# Fitting a minibinder to a putative viral ASCH domain

The target, a putative ASCH domain-containing protein from a viral metagenome: MPTIDWTDFRALTVRQPWASAIVSGSKRVENRTWPCPFRQPRWIAIHAGRAEPPGDEIPDDLCWPGLDERSLPLGAMVGLALVKGSLPIDADDRRLASPWASGPHCWLIRRVIDLAEPVPCRGALSLWRVPAPVVRRIKAQVIG

The starting design, an 87-residue minibinder: NREAERELRRILELYRRDPTAAQREMRRLLRRYVHDRRVLRQLERFVERQFPRVAAEEGEEDEDEEDRLFNLLNFMRVILRFIRRHQ

Co-folded model of the target and the binder:
Amino acid sequence: MPTIDWTDFRALTVRQPWASAIVSGSKRVENRTWPCPFRQPRWIAIHAGRAEPPGDEIPDDLCWPGLDERSLPLGAMVGLALVKGSLPIDADDRRLASPWASGPHCWLIRRVIDLAEPVPCRGALSLWRVPAPVVRRIKAQVIG
Amino acid sequence: NREAERELRRILELYRRDPTAAQREMRRLLRRYVHDRRVLRQLERFVERQFPRVAAEEGEEDEDEEDRLFNLLNFMRVILRFIRRHQ
Repeated sequence: MPTIDWTDFRALTVRQPWASAIVSGSKRVENRTWPCPFRQPRWIAIHAGRAEPPGDEIPDDLCWPGLDERSLPLGAMVGLALVKGSLPIDADDRRLASPWASGPHCWLIRRVIDLAEPVPCRGALSLWRVPAPVVRRIKAQVIG
Repeated sequence: NREAERELRRILELYRRDPTAAQREMRRLLRRYVHDRRVLRQLERFVERQFPRVAAEEGEEDEDEEDRLFNLLNFMRVILRFIRRHQ
């Protein structure tokens, strides 16, 4: 299984509640307009954006006491995800039968780690490089 | 809570040998620590969906099973942290 590459550590910003659905729930597909550039499975950080969650009800698979939409972390790293690349939504693959898959590019997530203490930081577009001070705070929780 | 962590590790080891028994033990763990009935029902349904009793499909099944167990451990740690903070 791939280890975490802390020297070139990237993050993906995801709007709540979907960021928490990944790291604390069962969401294993992330939809993007661009394909995952990884040639090998790779750990990335999941950053929860600052945008308030939409007013829709949280899906049943997010219905646990730790996921209160009013208290979801915003503007912070919330966890890590091991990404195995992406498939177009029309690919013939059982992982795309997921209720989370809508495309056009479905990023496939194998493993997740929820951070016990979200790490506040600003987000950015695309796969962005995590600043060293933030890497140290994440690493302290994961290796610990 | 070291006791809950030890119980969780035992249950995950049991999953590899007897998933049905592991699911039963996971429900017992949840009932011991989760007092709110609505929360308990939600967690039991969630665990059942993420922790199927039947064998995975052939092919890449070993990697898929290990990924599911990894993610179940992650989820249970989330739950145990929540319980410690709020019960």

Binder helix 4 lies along the target strand R110 to D114, bringing E63 and D67 to its arginines and R81 to its aspartate. Beside the strand are target residues V23 to S26 and a loop containing W64, P65 and G66, where binder helix 3 also touches.

Every structure and binding change here is a computational prediction, not an observation. Each design is made from, and compared with, the best so far, called the template.

## The strand and its neighboring loop

As a result of F70->M and V78->R, predicted affinity drops sharply. Binder F70 lies against target W43, R111 and I113, and V78 against target S24 and D114, but the variant cannot be placed reliably. Losing the aromatic ring or crowding a long, charged chain into valine's space could each be responsible.

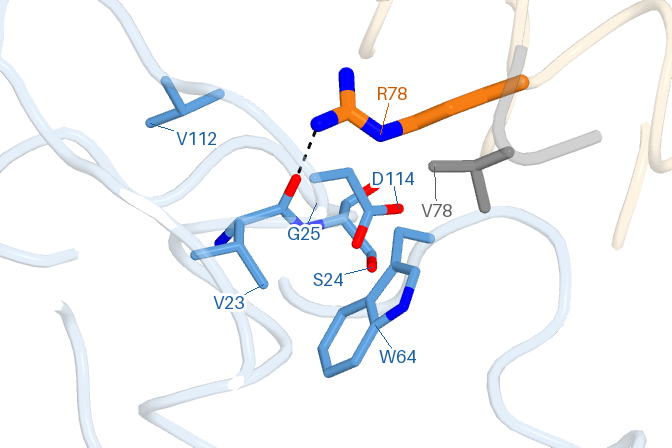
V78->R near target S24, W64 and D114, with the old side chain gray, the new one orange and target residues blue. The close-ups each come from a single predicted structure, whose polar contacts are dashed; the discussion ignores those that don't recur across predictions.

Note that F82->M is expected to strengthen the complex. The phenylalanine touches target G66, whereas the flexible methionine reaches target W64, whose broad ring may offer a better nonpolar surface. The binder also shifts, and helix 3 residues L43 and F46 lose their contacts. This design becomes the template.

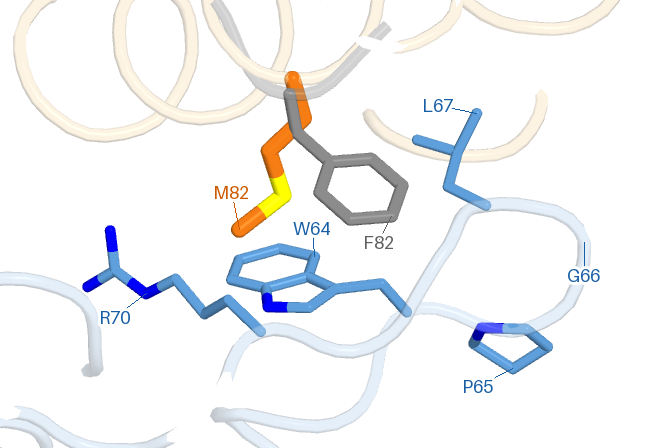
F82->M beside target W64, P65 and G66.

R27->M with D67->Y, versus the template: a large predicted advantage to the template. Binder R27, on helix 2, hydrogen-bonds to the backbone of target C63 and rests against W64 and P65, while D67 forms salt bridges with target R110 and R111. Neither replacement can reproduce those charged interactions, and no dependable binding position emerges.

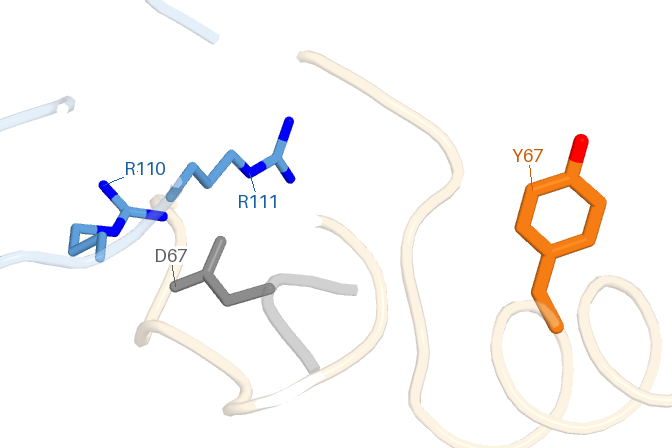
D67->Y near target R110 and R111, overlaid on the template's pose.

## The helix 2 side

The Q23->N, R27->H variant, set against the template, is a stronger predicted binder. Binder N23 grazes target G25 and S26, as glutamine did, and now D61 too. H27 keeps the contact with target W64 but gives up those with C63 and P65. A compact ring may suit the tryptophan, though the contacts do not explain the gain. Both edits enter the template.

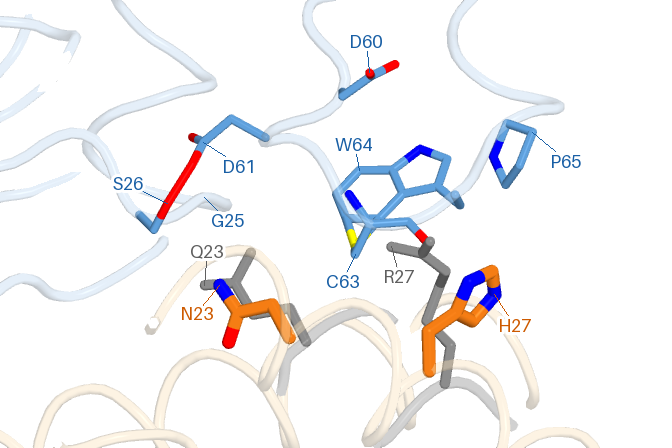
Q23->N and R27->H near target G25, S26, D61 and W64.

One would expect the P19->Y variant to bind far more weakly than the template. Tyrosine presses against target S26, which proline only brushes, and binder F70 gains contact with target M1. However, binder T20 loses its hydrogen bond to target S26, and binder D64 its salt bridge to target R94. The larger ring may displace better interactions than it supplies.

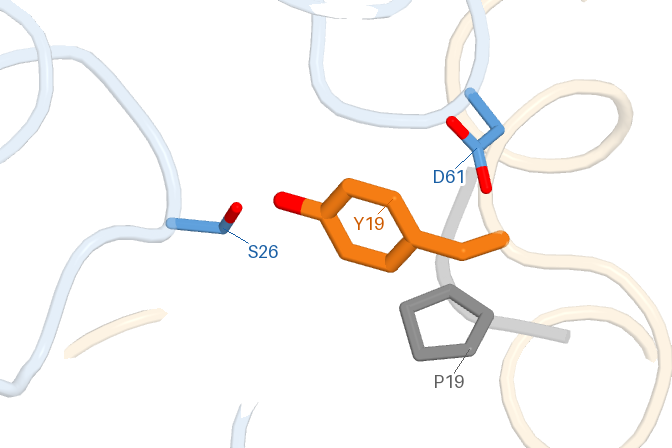
P19->Y near target S26 and D61, with the template laid onto the variant's pose.

## The length of helix 4

With V78->L and R81->W, modelled affinity falls steeply. Binder V78 sits among target S24, W64 and D114, while R81 engages D114 through both a salt bridge and a backbone hydrogen bond. The variant's placement is uncertain. Tryptophan cannot supply the charge and leucine needs more room, so either could contribute.

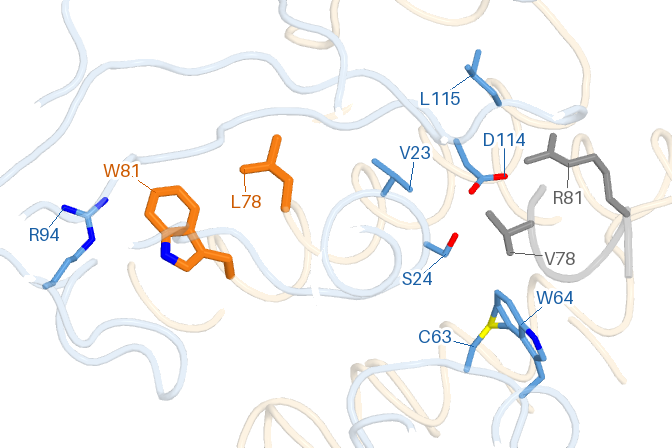
V78->L and R81->W around target S24, W64 and D114, overlaid on the template's pose.

Note that D67->N with F75->K is expected to weaken the complex greatly. Asparagine keeps aspartate's shape but lacks the charge that pairs with target R110 and R111. Lysine puts a charge where binder F75 skims target S24 and C63. Both are plausible costs, and no convincing complex is predicted.

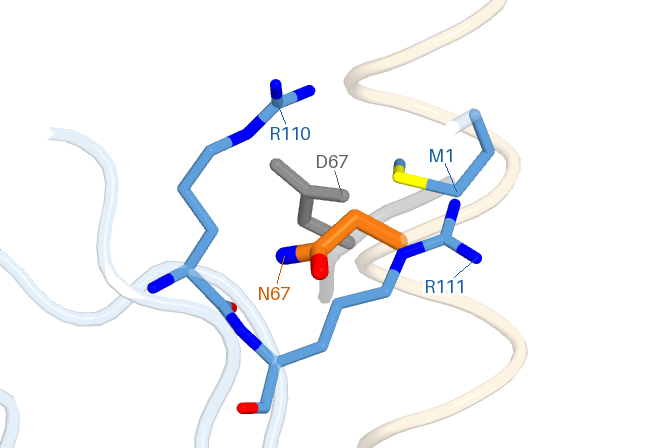
D67->N near target R110 and R111, overlaid on the template's pose.

E66->D with F75->L, versus the template: predicted binding strongly favors the template. Aspartate shortens the side chain that forms a salt bridge with target R111, and leucine removes the ring near target S24 and C63. Both edits look conservative, yet the variant has no reliable docked position.

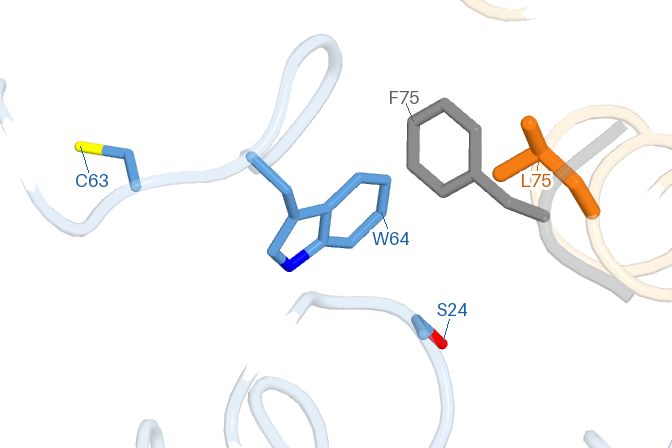
F75->L beside target S24, C63 and W64.

The N71->F variant is a much weaker predicted binder than the template. Binder N71 touches target R28 and hydrogen-bonds to the backbone of target R110 and V112. Phenylalanine is bulkier and its side chain cannot make those bonds, which probably explains why the variant finds no clear placement.

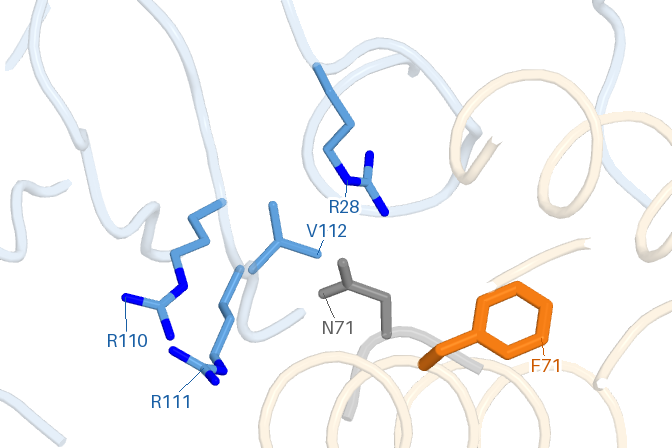
N71->F near target R28, R110 and V112.

One would expect N74->R with F75->Y to loosen binding considerably. Binder N74 hydrogen-bonds to the backbone of target V23 and D114 while nestling against V112 and I113. Arginine may be too long for that space, and tyrosine adds a hydroxyl near target S24 and C63. With the arrangement unresolved, neither explanation can be checked.

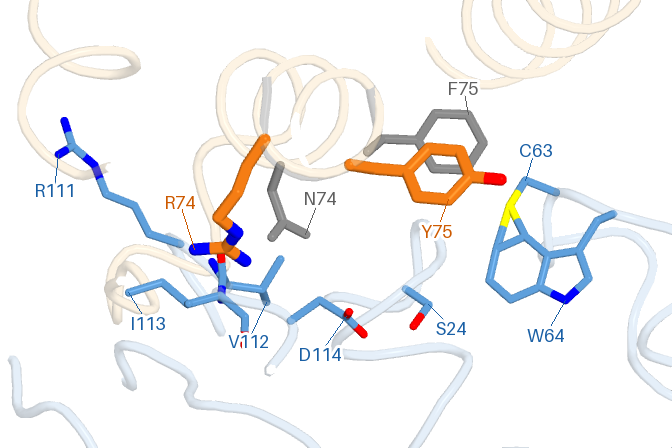
N74->R and F75->Y near target S24, C63 and V112 to D114, overlaid on the template's pose.

As a result of D67->L and V78->I, computed affinity decreases sharply. Leucine removes the charge facing target R110 and R111, and isoleucine adds bulk among target S24, W64 and D114. The variant cannot be positioned with confidence. Lost charge pairing is a likely cause, but isoleucine's share is unknown.

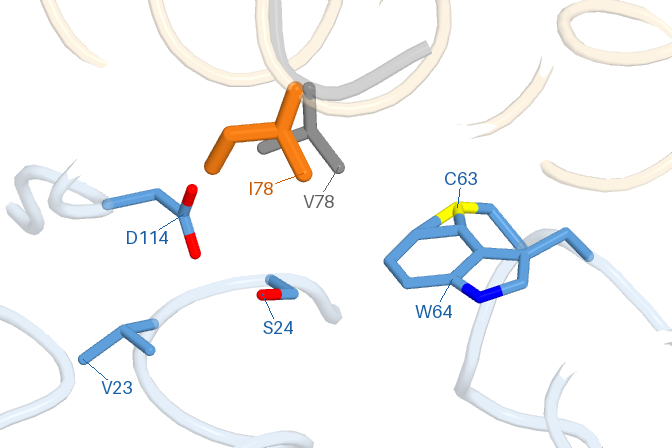
V78->I among target S24, W64 and D114, overlaid on the template's pose.

Note that E66->D with R85->V is expected to weaken the complex substantially. Binder D66 only grazes target R111, losing glutamate's salt bridge, so reach seems to matter as well as charge. Valine makes no lasting contact, whereas R85 hydrogen-bonds to the backbone of target A116 and pairs with E117.

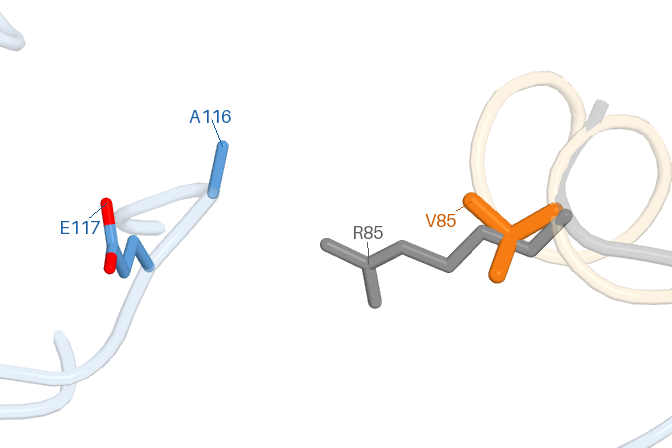
R85->V beside target A116 and E117.

## Around target W64 and the adjoining backbone

H27->F with F75->N, versus the template: the predicted advantage goes to the template. Binder F27 touches target P65 as well as W64, while N75 brushes target S24 and W64 instead of S24 and C63. Elsewhere, binder T20, N71 and R85 lose interactions with target S26, R28 and E117, respectively. These losses may outweigh the added nonpolar contact.

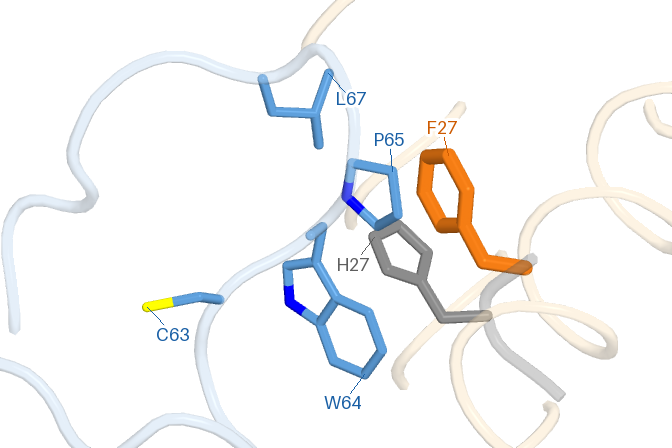
H27->F beside target W64 and P65.

The N74->M variant, set against the template, is a far weaker predicted binder. Methionine could cover target V112 and I113, but it cannot replace asparagine's hydrogen bonds to the backbone of target V23 and D114. No trustworthy pose results. Because this edit stands alone, it points directly to the value of the small amide here.

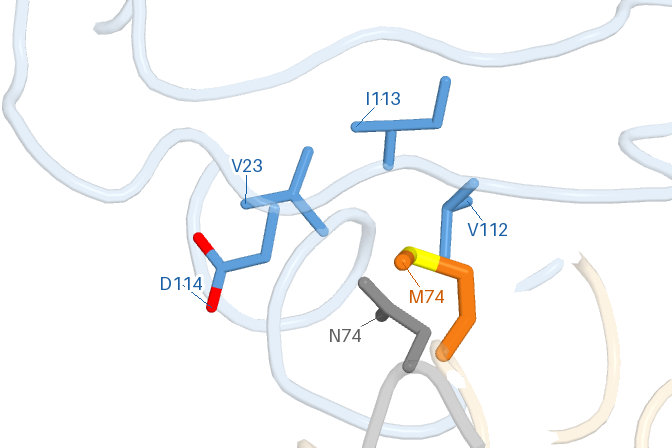
N74->M among target V23, V112, I113 and D114.

One would expect P52->A with M82->F to bind more tightly than the template. Binder position 52, in helix 3, has no stable target contact before or after, and the restored F82 trades target W64 for G66. Binder N23 now meets target W64, M26 meets P65, and H27 hydrogen-bonds to the W64 backbone. Meanwhile, binder N71 leaves target R28, and R85 leaves A116 and E117.

Closer seating of helix 2 may explain the gain. Since methionine is favored in the earlier setting, the preference at position 82 may depend on its surroundings, or P52->A may act indirectly. Both edits are carried forward.

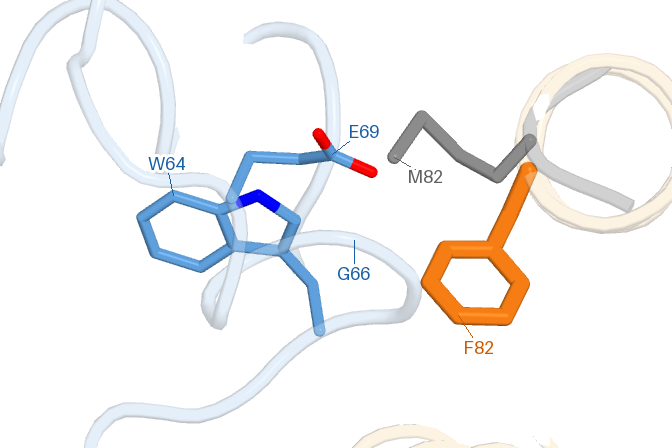
M82->F near target W64, G66 and E69.

As a result of F75->H, predicted affinity falls a long way. Binder F75 now rests on target P65, whereas the more polar histidine contacts W64 and the binder shifts. Binder I79, F82 and R85 gain contacts with target W64, L67 and the A116 backbone, but T20, N23 and M26 lose theirs with target S26, W64 and P65. The phenyl ring thus appears to help keep helix 2 seated.

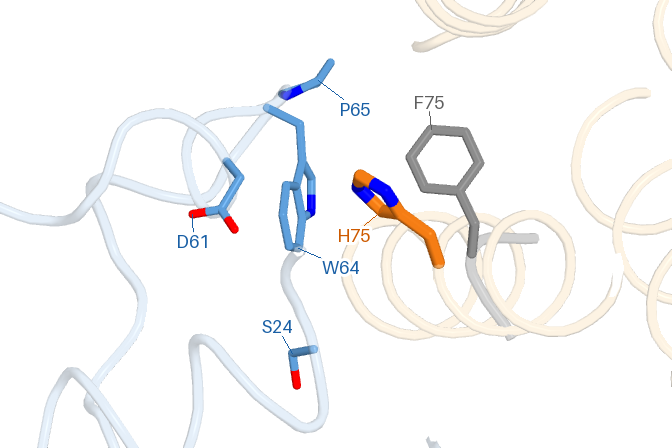
F75->H near target S24, W64 and P65.

Note that N23->R with R81->A is expected to leave the complex much weaker. Binder N23 lies against target G25, W64 and P65. Arginine keeps G25 and hydrogen-bonds to the S24 and G25 backbone, but brings its positive charge close to target R28. Alanine gives up R81's contacts with target D114 and A116. Target P65 gains binder F82 but loses M26 and F75. Repulsion and the missing salt bridge could both contribute.

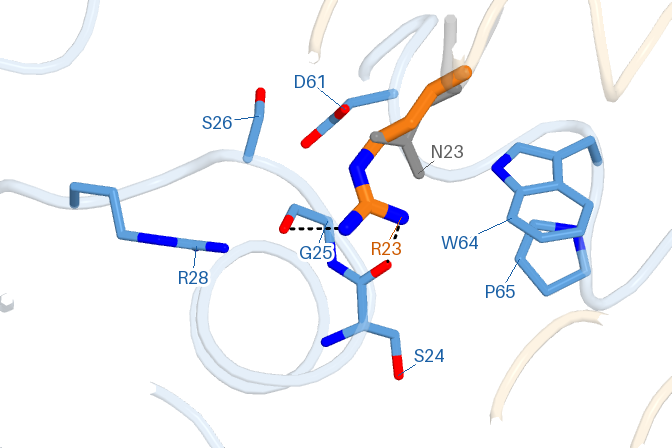
N23->R near target S24, G25, R28 and W64.

## What the target wants from a binder

The best design carries Q23->N, R27->H and P52->A, with position 82 back to phenylalanine. Its interface is confidently modelled, and it is predicted to bind far better than the starting design.

Its sequence: NREAERELRRILELYRRDPTAANREMHRLLRRYVHDRRVLRQLERFVERQFARVAAEEGEEDEDEEDRLFNLLNFMRVILRFIRRHQ

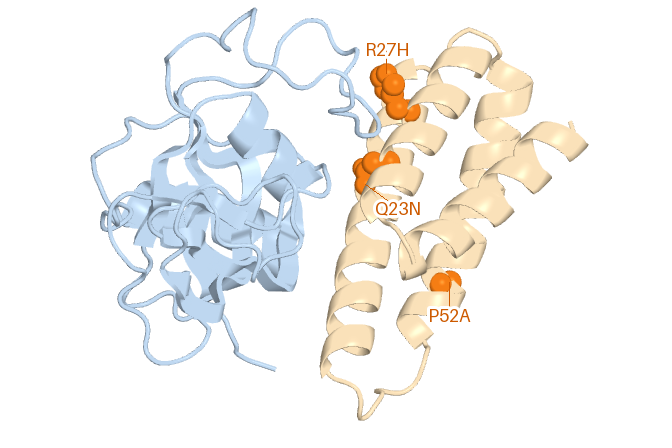
The whole final complex, with the target pale blue, the binder pale orange and side chains that differ from the start as orange spheres.

Along the target strand, the predictions favor short amides at binder positions 71 and 74 that hydrogen-bond to backbone. Around them, they favor keeping acidic E63 and D67 opposite target R110 and R111, basic R81 opposite target D114, aromatic F70 against target W43 and I113, and compact V78 beside target S24. Support for these flanking residues comes only from contacts and paired edits.

Around target W64 and P65, the predictions favor binder N23 and H27 together, with a nonpolar surface built from M26, L30, F75 and I79. Binder T20's hydrogen bond to target S26 looks worth preserving, while position 82 accommodates phenylalanine or methionine depending on context.

The clearest things to avoid are large nonpolar replacements for binder N71 or N74, tyrosine at position 19 and histidine at position 75. More tentatively, the predictions discourage neutralizing binder D67 or R81, shortening E66, enlarging V78, or placing a positive charge near target R28.